# Antibody mutations at a helix and strand of a DUF4286 protein

A histidine on one helix of the target, a DUF4286 family protein from a Bacteroidota bacterium, is ringed by side chains from the starting antibody Fv. The site continues along that helix, through a short loop and onto a strand. All structures and binding outcomes here come from a model, and none has been measured.

Target sequence: MRIYAVRVELEAEIAEAWQRWMVHTHIPEVLQTGYFRGHRFGEVVEPPPPAGYRTFLVLYEAASAESLQAYLEKEAPRLRAAYPPEFQGRFRAERWVWEMR

Starting design: VH: EVQLVESGGGLVQPGGSLRLSCAASGFIFDEEVMTWVRQAPGKGLEWIGYIYGDDGITYYASWAKSRSTISRDTSKNTVYLQMGSLRAEDMAVYYCARLDPYRGFIIDAWGQGTTVTVSS VL: AIRMTQSPSSFSASTGDRVTITCQASESIAKSLSWYQQKPGKAPKLLIYYADDLQSGVPSRFSGSGSGTDFTLTISSLQPEDFATYYCAQFTVRPERNYVFGGGTKVEIK

The two are predicted to dock like this:
Amino acid sequence: MRIYAVRVELEAEIAEAWQRWMVHTHIPEVLQTGYFRGHRFGEVVEPPPPAGYRTFLVLYEAASAESLQAYLEKEAPRLRAAYPPEFQGRFRAERWVWEMR
Amino acid sequence: EVQLVESGGGLVQPGGSLRLSCAASGFIFDEEVMTWVRQAPGKGLEWIGYIYGDDGITYYASWAKSRSTISRDTSKNTVYLQMGSLRAEDMAVYYCARLDPYRGFIIDAWGQGTTVTVSS
Amino acid sequence: AIRMTQSPSSFSASTGDRVTITCQASESIAKSLSWYQQKPGKAPKLLIYYADDLQSGVPSRFSGSGSGTDFTLTISSLQPEDFATYYCAQFTVRPERNYVFGGGTKVEIK
Repeated sequence: MRIYAVRVELEAEIAEAWQRWMVHTHIPEVLQTGYFRGHRFGEVVEPPPPAGYRTFLVLYEAASAESLQAYLEKEAPRLRAAYPPEFQGRFRAERWVWEMR
Repeated sequence: EVQLVESGGGLVQPGGSLRLSCAASGFIFDEEVMTWVRQAPGKGLEWIGYIYGDDGITYYASWAKSRSTISRDTSKNTVYLQMGSLRAEDMAVYYCARLDPYRGFIIDAWGQGTTVTVSS
Repeated sequence: AIRMTQSPSSFSASTGDRVTITCQASESIAKSLSWYQQKPGKAPKLLIYYADDLQSGVPSRFSGSGSGTDFTLTISSLQPEDFATYYCAQFTVRPERNYVFGGGTKVEIK
């Protein structure tokens, strides 16, 4: 099973609004594509983020390796482009694909 | 077992208001999303809006936004619908239901419905 | 806003028949389509989500297919309890939240 992991480090000032947008809008839209069968979302408490920042991790469980590839090609550019303007330039994202053992 | 029981239907006058309740059981109310959907006699299904149990944030269909309020009482596991300025087209069966934003916004549990009749 | 068109609006069928119902979206919705069954005087019941995933407890004679704009619900061998109205549905988050049901397809006993 493949996990698509996204780590987001963002200015603490936007963290509550961003978290609400993730829960109510972005995560539901990613899952609605039908390429994933589950998710986990949380705030990273250790190691602590740099002062003035908060760090979050979202894990998406891909339905298959083929589904994840299709998502990355067909949907991810659109969903990344739909990021609200008020957050742009105020966060960094890192992405991994895991193979569950 | 999940159960959703609507109440508060009945006869109302044009220009009046409806106030519906939905008592929920069989799941952790604060972790779920509740929705209202209506169906006029002989017609299809029409979505009204939904509410998050944990923070009470609401979202409405554009037609419903100006005259509808969805709220909840987590201590009673109950969701409410208030709608004002009622008209003949508001005559319908009103369903309370559970909506899952993380499974494509499916509605996976429905109440039996409560009927609102708008007098002429 | 996305429009959902179901066809046919109604038809008659016999027990044992293979039944096909279609739903067309006015623009691509990928696989974000669900199917509901409603019997007279009852609330709807979820059958299928993500176009082709069967909800728990739904008999295997029900199946869904499609992606993009064209979707199909199939009942492989119609049973007496399957005479009902069937609705497709889709939810759009942006630009504003909207839950759209198709107009319904009534399956009647022949």

Numbering is sequential along each chain. Antibody residues are marked heavy or light, and unmarked residues belong to the target. Each candidate is made from, and compared with, the working design, the best so far.

## Candidate 1

Heavy tyrosine 52 goes to histidine, light alanine 30 to tyrosine and light serine 32 to glutamate. Predicted affinity falls sharply. Heavy Tyr52 in CDR-H2 originally rests on His24, while in CDR-L1 light Ala30 grazes Thr33 and Glu75, and light Ser32 meets Gln32. The variant cannot be placed reliably, so its contacts offer no explanation.

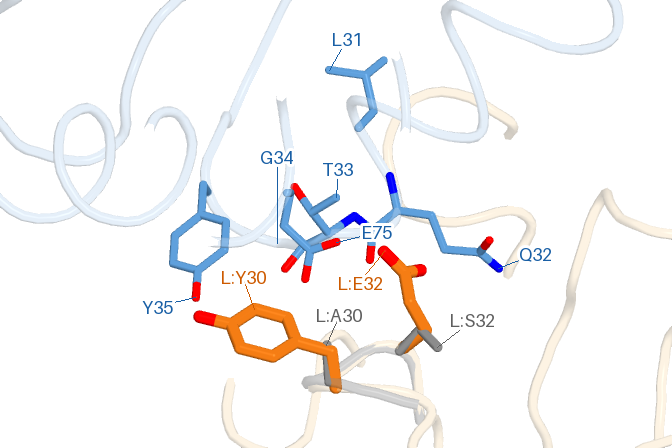
Light Tyr30 and Glu32, overlaid on the earlier pose near Gln32, Thr33 and Glu75, with old side chains gray, new ones orange and target residues blue. Dashes in these pictures mark polar contacts in a single prediction; some don't hold up in repeat predictions, and the text doesn't count them.

## Candidate 2

Light arginine 97 to glutamine, in CDR-L3, ranks far below the working design for predicted binding. The arginine hydrogen-bonds to Thr25 and the His24 backbone. Glutamine, shorter and neutral, makes no lasting contact, and heavy Tyr59 stops packing on His24. Reaching this helix probably takes a long hydrogen-bond donor.

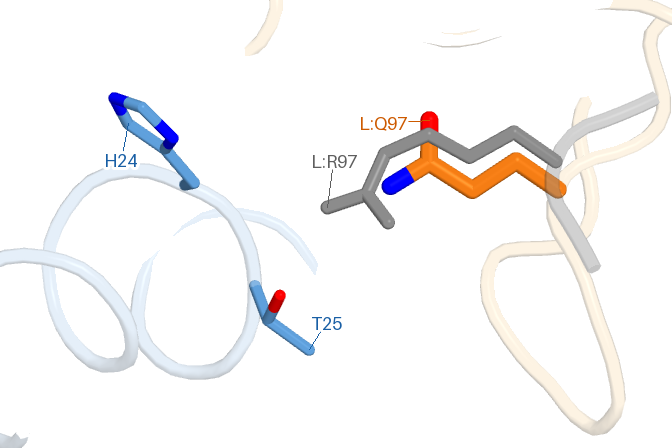
Light arginine 97 to glutamine, beside His24 and Thr25.

## Candidate 3

Heavy tyrosine 59 to methionine, in CDR-H2, is classed by the model as strongly affinity-reducing. Tyrosine offers His24 a ring to lean on and a hydroxyl to bond with. Methionine has neither and loses touch with the target, which new packing of light Arg94 on Glu29 apparently cannot offset.

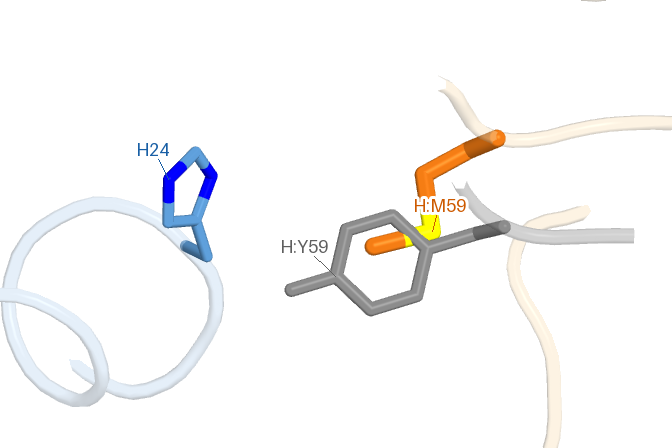
Heavy tyrosine 59 to methionine, beside His24.

## Candidate 4

With light alanine 30 to lysine and light tyrosine 50 to isoleucine, the Fv is predicted to bind more strongly. Light Lys30 reaches Glu75 for packing and a salt bridge, despite the like charge of nearby Arg78. In CDR-L2, light Tyr50 had bonded to the Leu31 backbone and packed on Leu31, Gln32 and Gly34, which isoleucine only brushes. The salt bridge is a plausible source of the gain, though neither mutation is tested alone. Both enter the working design.

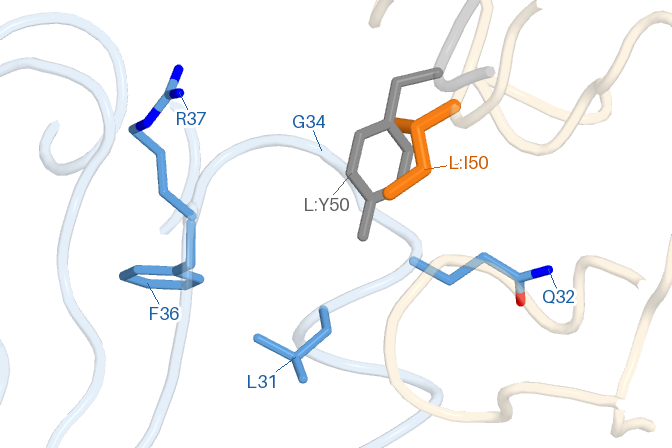
Light tyrosine 50 to isoleucine, near Leu31, Gln32 and Gly34.

## Candidate 5

For heavy glycine 104 to arginine, in CDR-H3, predicted affinity drops steeply. Glycine skims Gln32, while arginine skims Leu31 and Arg37. The pose moves, separating heavy Pro101 from Pro28 and heavy Tyr102 from Ile27. Despite some new light-chain packing, the bulky side chain seems poorly accommodated in this version of the loop.

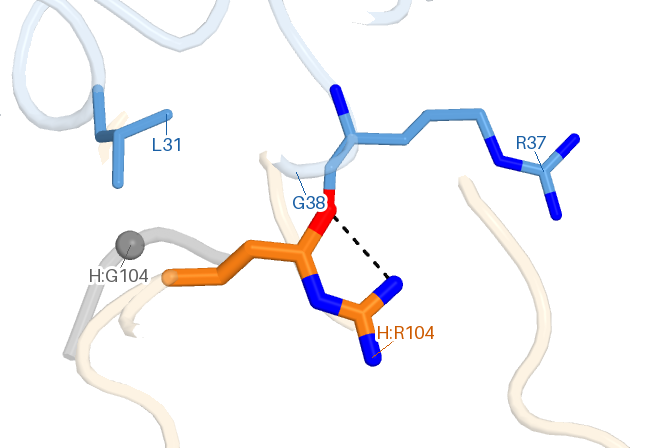
Heavy glycine 104 to arginine near Leu31 and Arg37, with the old binder overlaid on the new pose.

## Candidate 6

Heavy methionine 34 to leucine, heavy arginine 103 to asparagine and heavy glycine 104 to arginine together rank about level with the working design for predicted binding. Heavy position 34, in CDR-H1, makes no regular contact either way. Heavy Asn103 bonds to the Arg37 backbone, which the old arginine did not engage, while heavy Arg104 just grazes Leu31.

In the shifted pose, heavy Tyr102 trades Ile27 and Pro28 for packing on Gly38 and backbone pairing with His39. This new hold on the strand may offset the cost of heavy Arg104. The working design is unchanged.

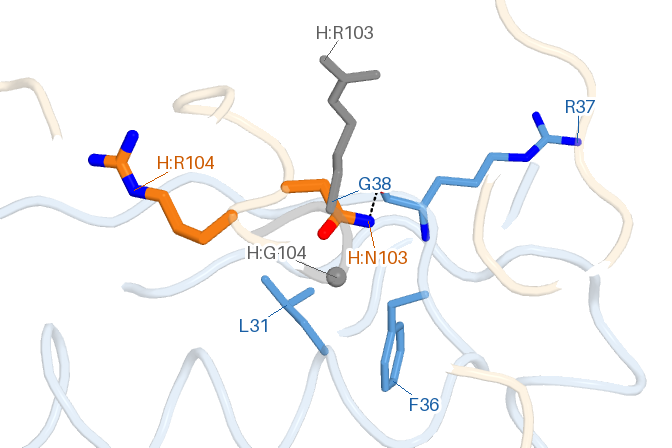
Heavy Asn103 and Arg104 near Leu31 and Arg37, with the old binder overlaid on the new pose.

## Candidate 7

Combining heavy tyrosine 52 to arginine, heavy glycine 104 to arginine and light serine 32 to threonine gives much weaker predicted binding. Heavy Arg52 adds a hydrogen bond to His24, but the pose changes, heavy Ile57 leaves that histidine and heavy Tyr59 loses its bond to it. Light Thr32 still meets Gln32, and heavy Arg104 finds no partner. The disturbance around His24 may contribute, but no mutation can be singled out.

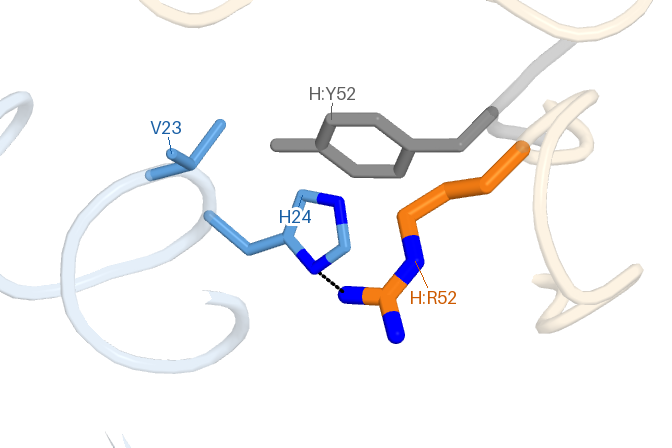
Heavy tyrosine 52 to arginine, beside Val23 and His24.

## Candidate 8

Heavy tyrosine 59 becomes phenylalanine, light valine 93 becomes leucine and light arginine 94 becomes tyrosine. Predicted affinity goes down. Lacking the hydroxyl, heavy Phe59 cannot hydrogen-bond to His24. In CDR-L3, light Leu93 keeps Glu29 but releases Thr25, and light Tyr94 packs on Thr25 in place of the salt bridge to Glu29. Either polar loss could matter.

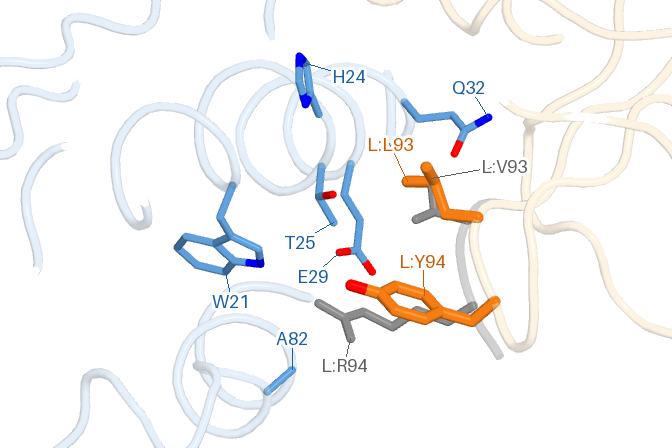
Light Leu93 and Tyr94, near Thr25 and Glu29.

## Candidate 9

The variant with heavy tyrosine 52 to leucine, light valine 93 to tyrosine and light arginine 94 to histidine ranks far lower for predicted binding. Heavy Leu52 still packs on His24, and light Tyr93 gains Pro28 and a bond to the His24 backbone. However, light His94 reduces the Glu29 salt bridge to a hydrogen bond, heavy Ile57 leaves His24 and heavy Tyr59 stops bonding to it. The new contacts seem a poor exchange for the old.

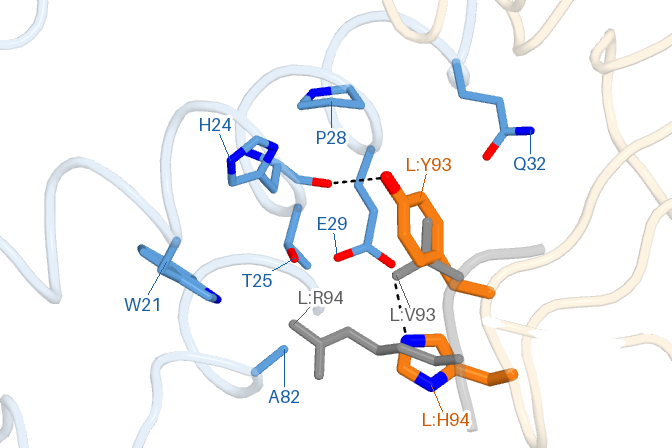
Light Tyr93 and His94, along His24, Thr25, Pro28 and Glu29.

## Candidate 10

Heavy arginine 103 to asparagine, heavy glycine 104 to arginine and light serine 32 to glycine are jointly modelled as affinity-enhancing. Heavy Asn103 packs on Arg37 and bonds to its backbone, while heavy Arg104 only brushes Leu31. The pose shifts, taking heavy Tyr102 from Ile27 and Pro28 to Arg37 and Gly38. Light Gly32 gives up serine's packing on Gln32.

Candidate 6 shares the CDR-H3 pair, so glycine may help by making room for this pose, although that candidate also differs at heavy position 34. All three mutations are carried forward.

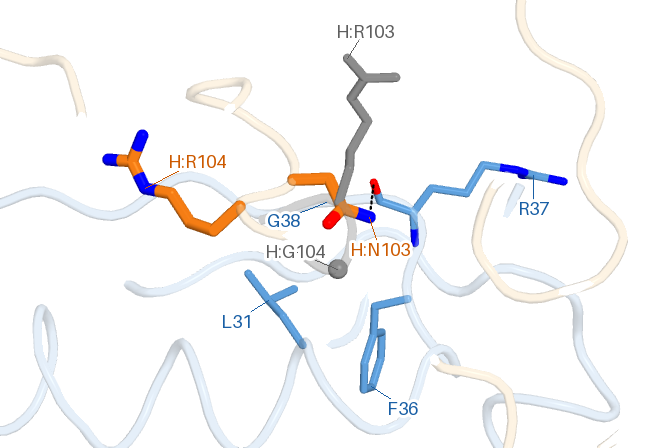
Heavy Asn103 and Arg104 beside Leu31, Arg37 and Gly38, with the old binder overlaid on the new pose.

## Candidate 11

Light glycine 32 to aspartate is expected to bind far more weakly than the working design. Aspartate packs on Gln32 and hydrogen-bonds to it, but the pose moves and heavy Tyr102 returns from Arg37 and Gly38 to the helix. A side chain here appears to gain local contact at the expense of the strand.

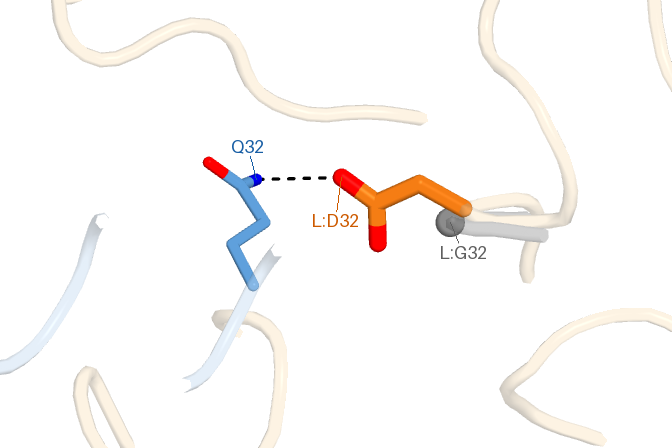
Light glycine 32 to aspartate beside Gln32, with the old binder overlaid on the new pose.

## Candidate 12

Predicted affinity declines with light arginine 97 to serine. The bonds to Thr25 and the His24 backbone disappear, and light Lys31 switches its backbone pairing from Thr33 to Gln32. Like glutamine, serine seems too short to hold the helix.

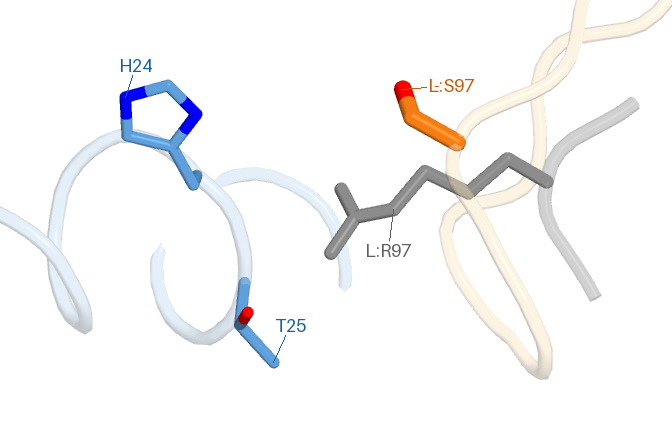
Light arginine 97 to serine, beside His24 and Thr25.

## Candidate 13

Light lysine 31 to arginine, in CDR-L1, ranks above the working design for predicted binding. Arginine keeps lysine's backbone pairing with Thr33 and its packing on Gly34 and Tyr35, and adds a hydrogen bond to the Gly34 backbone. Heavy Phe105 also gains Pro28. With the charge unchanged, the broader hydrogen-bonding guanidinium group is the likely advantage. The mutation is kept.

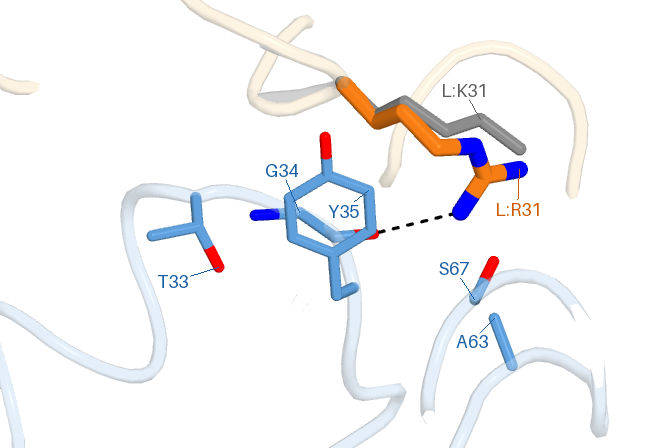
Light lysine 31 to arginine, against Thr33, Gly34 and Tyr35.

## Candidate 14

Heavy tyrosine 102 to phenylalanine with light arginine 31 to lysine is modelled as strongly affinity-reducing. Heavy Phe102 retains the backbone pairing with His39 but loses the bond to Glu61 and packing on Arg37 and His39. Light Lys31 gives up Tyr35 and the bond to Gly34. Reversing the previous mutation should cost something, and the size of the drop suggests that the missing hydroxyl matters too.

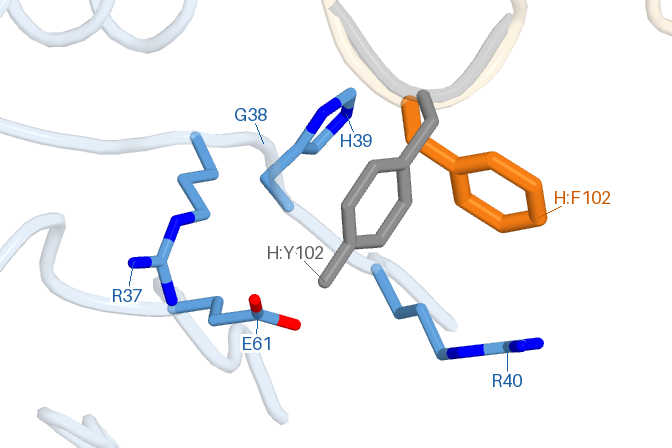
Heavy tyrosine 102 to phenylalanine, near Arg37, His39 and Glu61.

## Candidate 15

With heavy aspartate 55 to proline and heavy tyrosine 59 to threonine, predicted binding is weaker. The original CDR-H2 residues each hydrogen-bond to His24, and neither replacement keeps hold of the target. Heavy Tyr52 also loses its bond to the Val23 backbone. Removing the histidine's polar partners probably explains the decline.

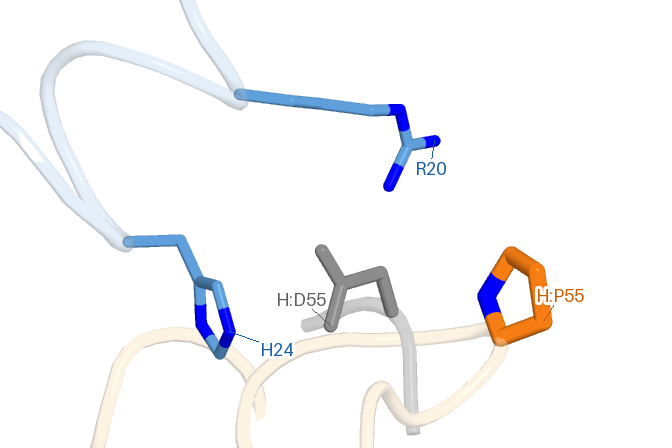
Heavy aspartate 55 to proline, near Arg20 and His24.

## Candidate 16

Light arginine 31 to serine sends predicted affinity sharply down. Backbone pairing with Thr33 and packing on Gly34 survive, but the bond to Gly34 and the contact with Tyr35 do not. Side-chain length appears to matter along this target loop.

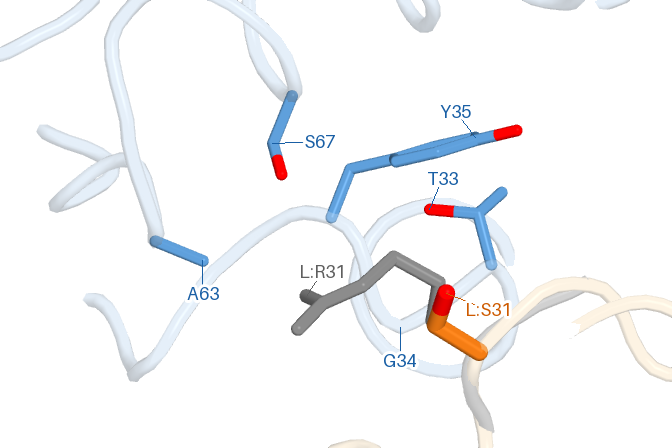
Light arginine 31 to serine, beside Thr33, Gly34 and Tyr35.

## Candidate 17

Light isoleucine 50 to histidine ranks far behind the working design for predicted binding. Histidine keeps the packing on Gly34 and Arg37 and adds a bond to the Phe36 backbone, while framework residue light Tyr49 loses Arg37. These modest changes do not explain so large a drop.

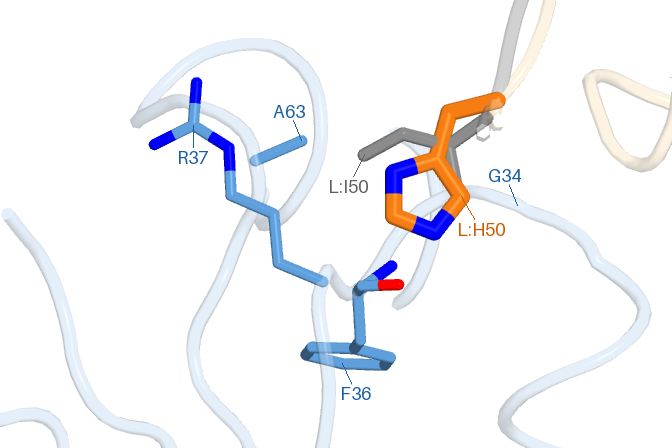
Light isoleucine 50 to histidine, near Gly34, Phe36 and Arg37.

## Candidate 18

Light arginine 31 to glycine with light glycine 32 to leucine is computed to be strongly affinity-reducing. Light Gly31 abandons Thr33, Gly34 and Tyr35. Light Leu32 packs on Gln32, and heavy Tyr102 lets go of Arg37 and Gly38. The losses echo candidates 16 and 11, so both mutations may contribute.

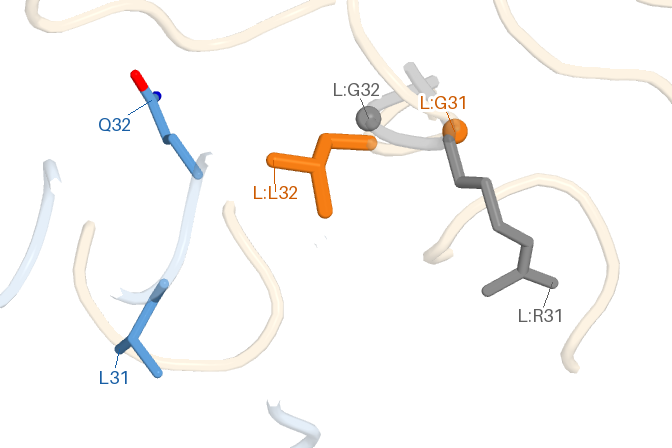
Light Gly31 and Leu32 near Leu31 and Gln32, with the old binder overlaid on the new pose.

## The final design

Candidate 13 is the best overall, with a confidently modelled interface and far stronger predicted binding than the start. It carries heavy Asn103 and Arg104, and light Lys30, Arg31, Gly32 and Ile50.

Final sequence: VH: EVQLVESGGGLVQPGGSLRLSCAASGFIFDEEVMTWVRQAPGKGLEWIGYIYGDDGITYYASWAKSRSTISRDTSKNTVYLQMGSLRAEDMAVYYCARLDPYNRFIIDAWGQGTTVTVSS VL: AIRMTQSPSSFSASTGDRVTITCQASESIKRGLSWYQQKPGKAPKLLIYIADDLQSGVPSRFSGSGSGTDFTLTISSLQPEDFATYYCAQFTVRPERNYVFGGGTKVEIK

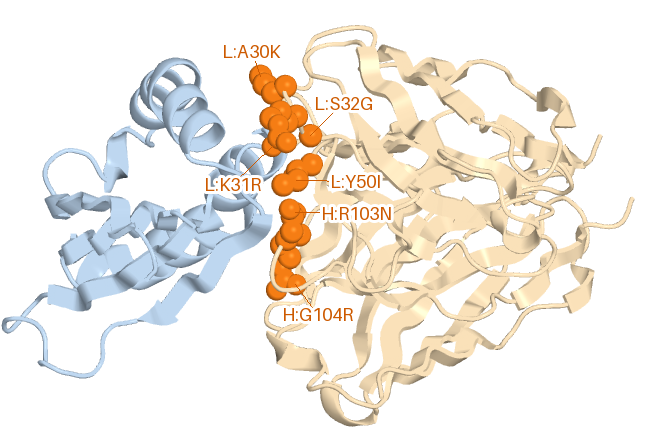
The final complex, with the target pale blue, the binder pale orange and side chains that differ from the start as orange spheres.

## What the target wants

On the helix, the predictions favor surrounding His24 with heavy Tyr52, Asp55, Ile57 and Tyr59, which combine packing with hydrogen bonds. They also favor the long reach of light Arg97 to Thr25 and the His24 backbone. Heavy Phe105 and light Val93 cover Pro28 and Gln32.

On the strand, they favor heavy Tyr102, pairing with the His39 backbone and bonding to Glu61, and a small polar heavy Asn103 at the Arg37 backbone. Along the intervening loop, arginine at light 31 outperforms lysine and serine, and glycine at light 32 appears to leave needed room. The final model also matches charges, pairing light Lys30 with Glu75, light Arg94 with Glu29 and light Asp53 with Arg37, though none of these is tested alone.

The predictions argue against stripping polar partners from His24, shortening light Arg31 or Arg97, adding bulk at light 32 in the final pose, placing histidine at light 50, and introducing heavy Arg104 without heavy Asn103. A new hydrogen bond is no assurance of better predicted binding, especially when neighboring contacts are lost with it.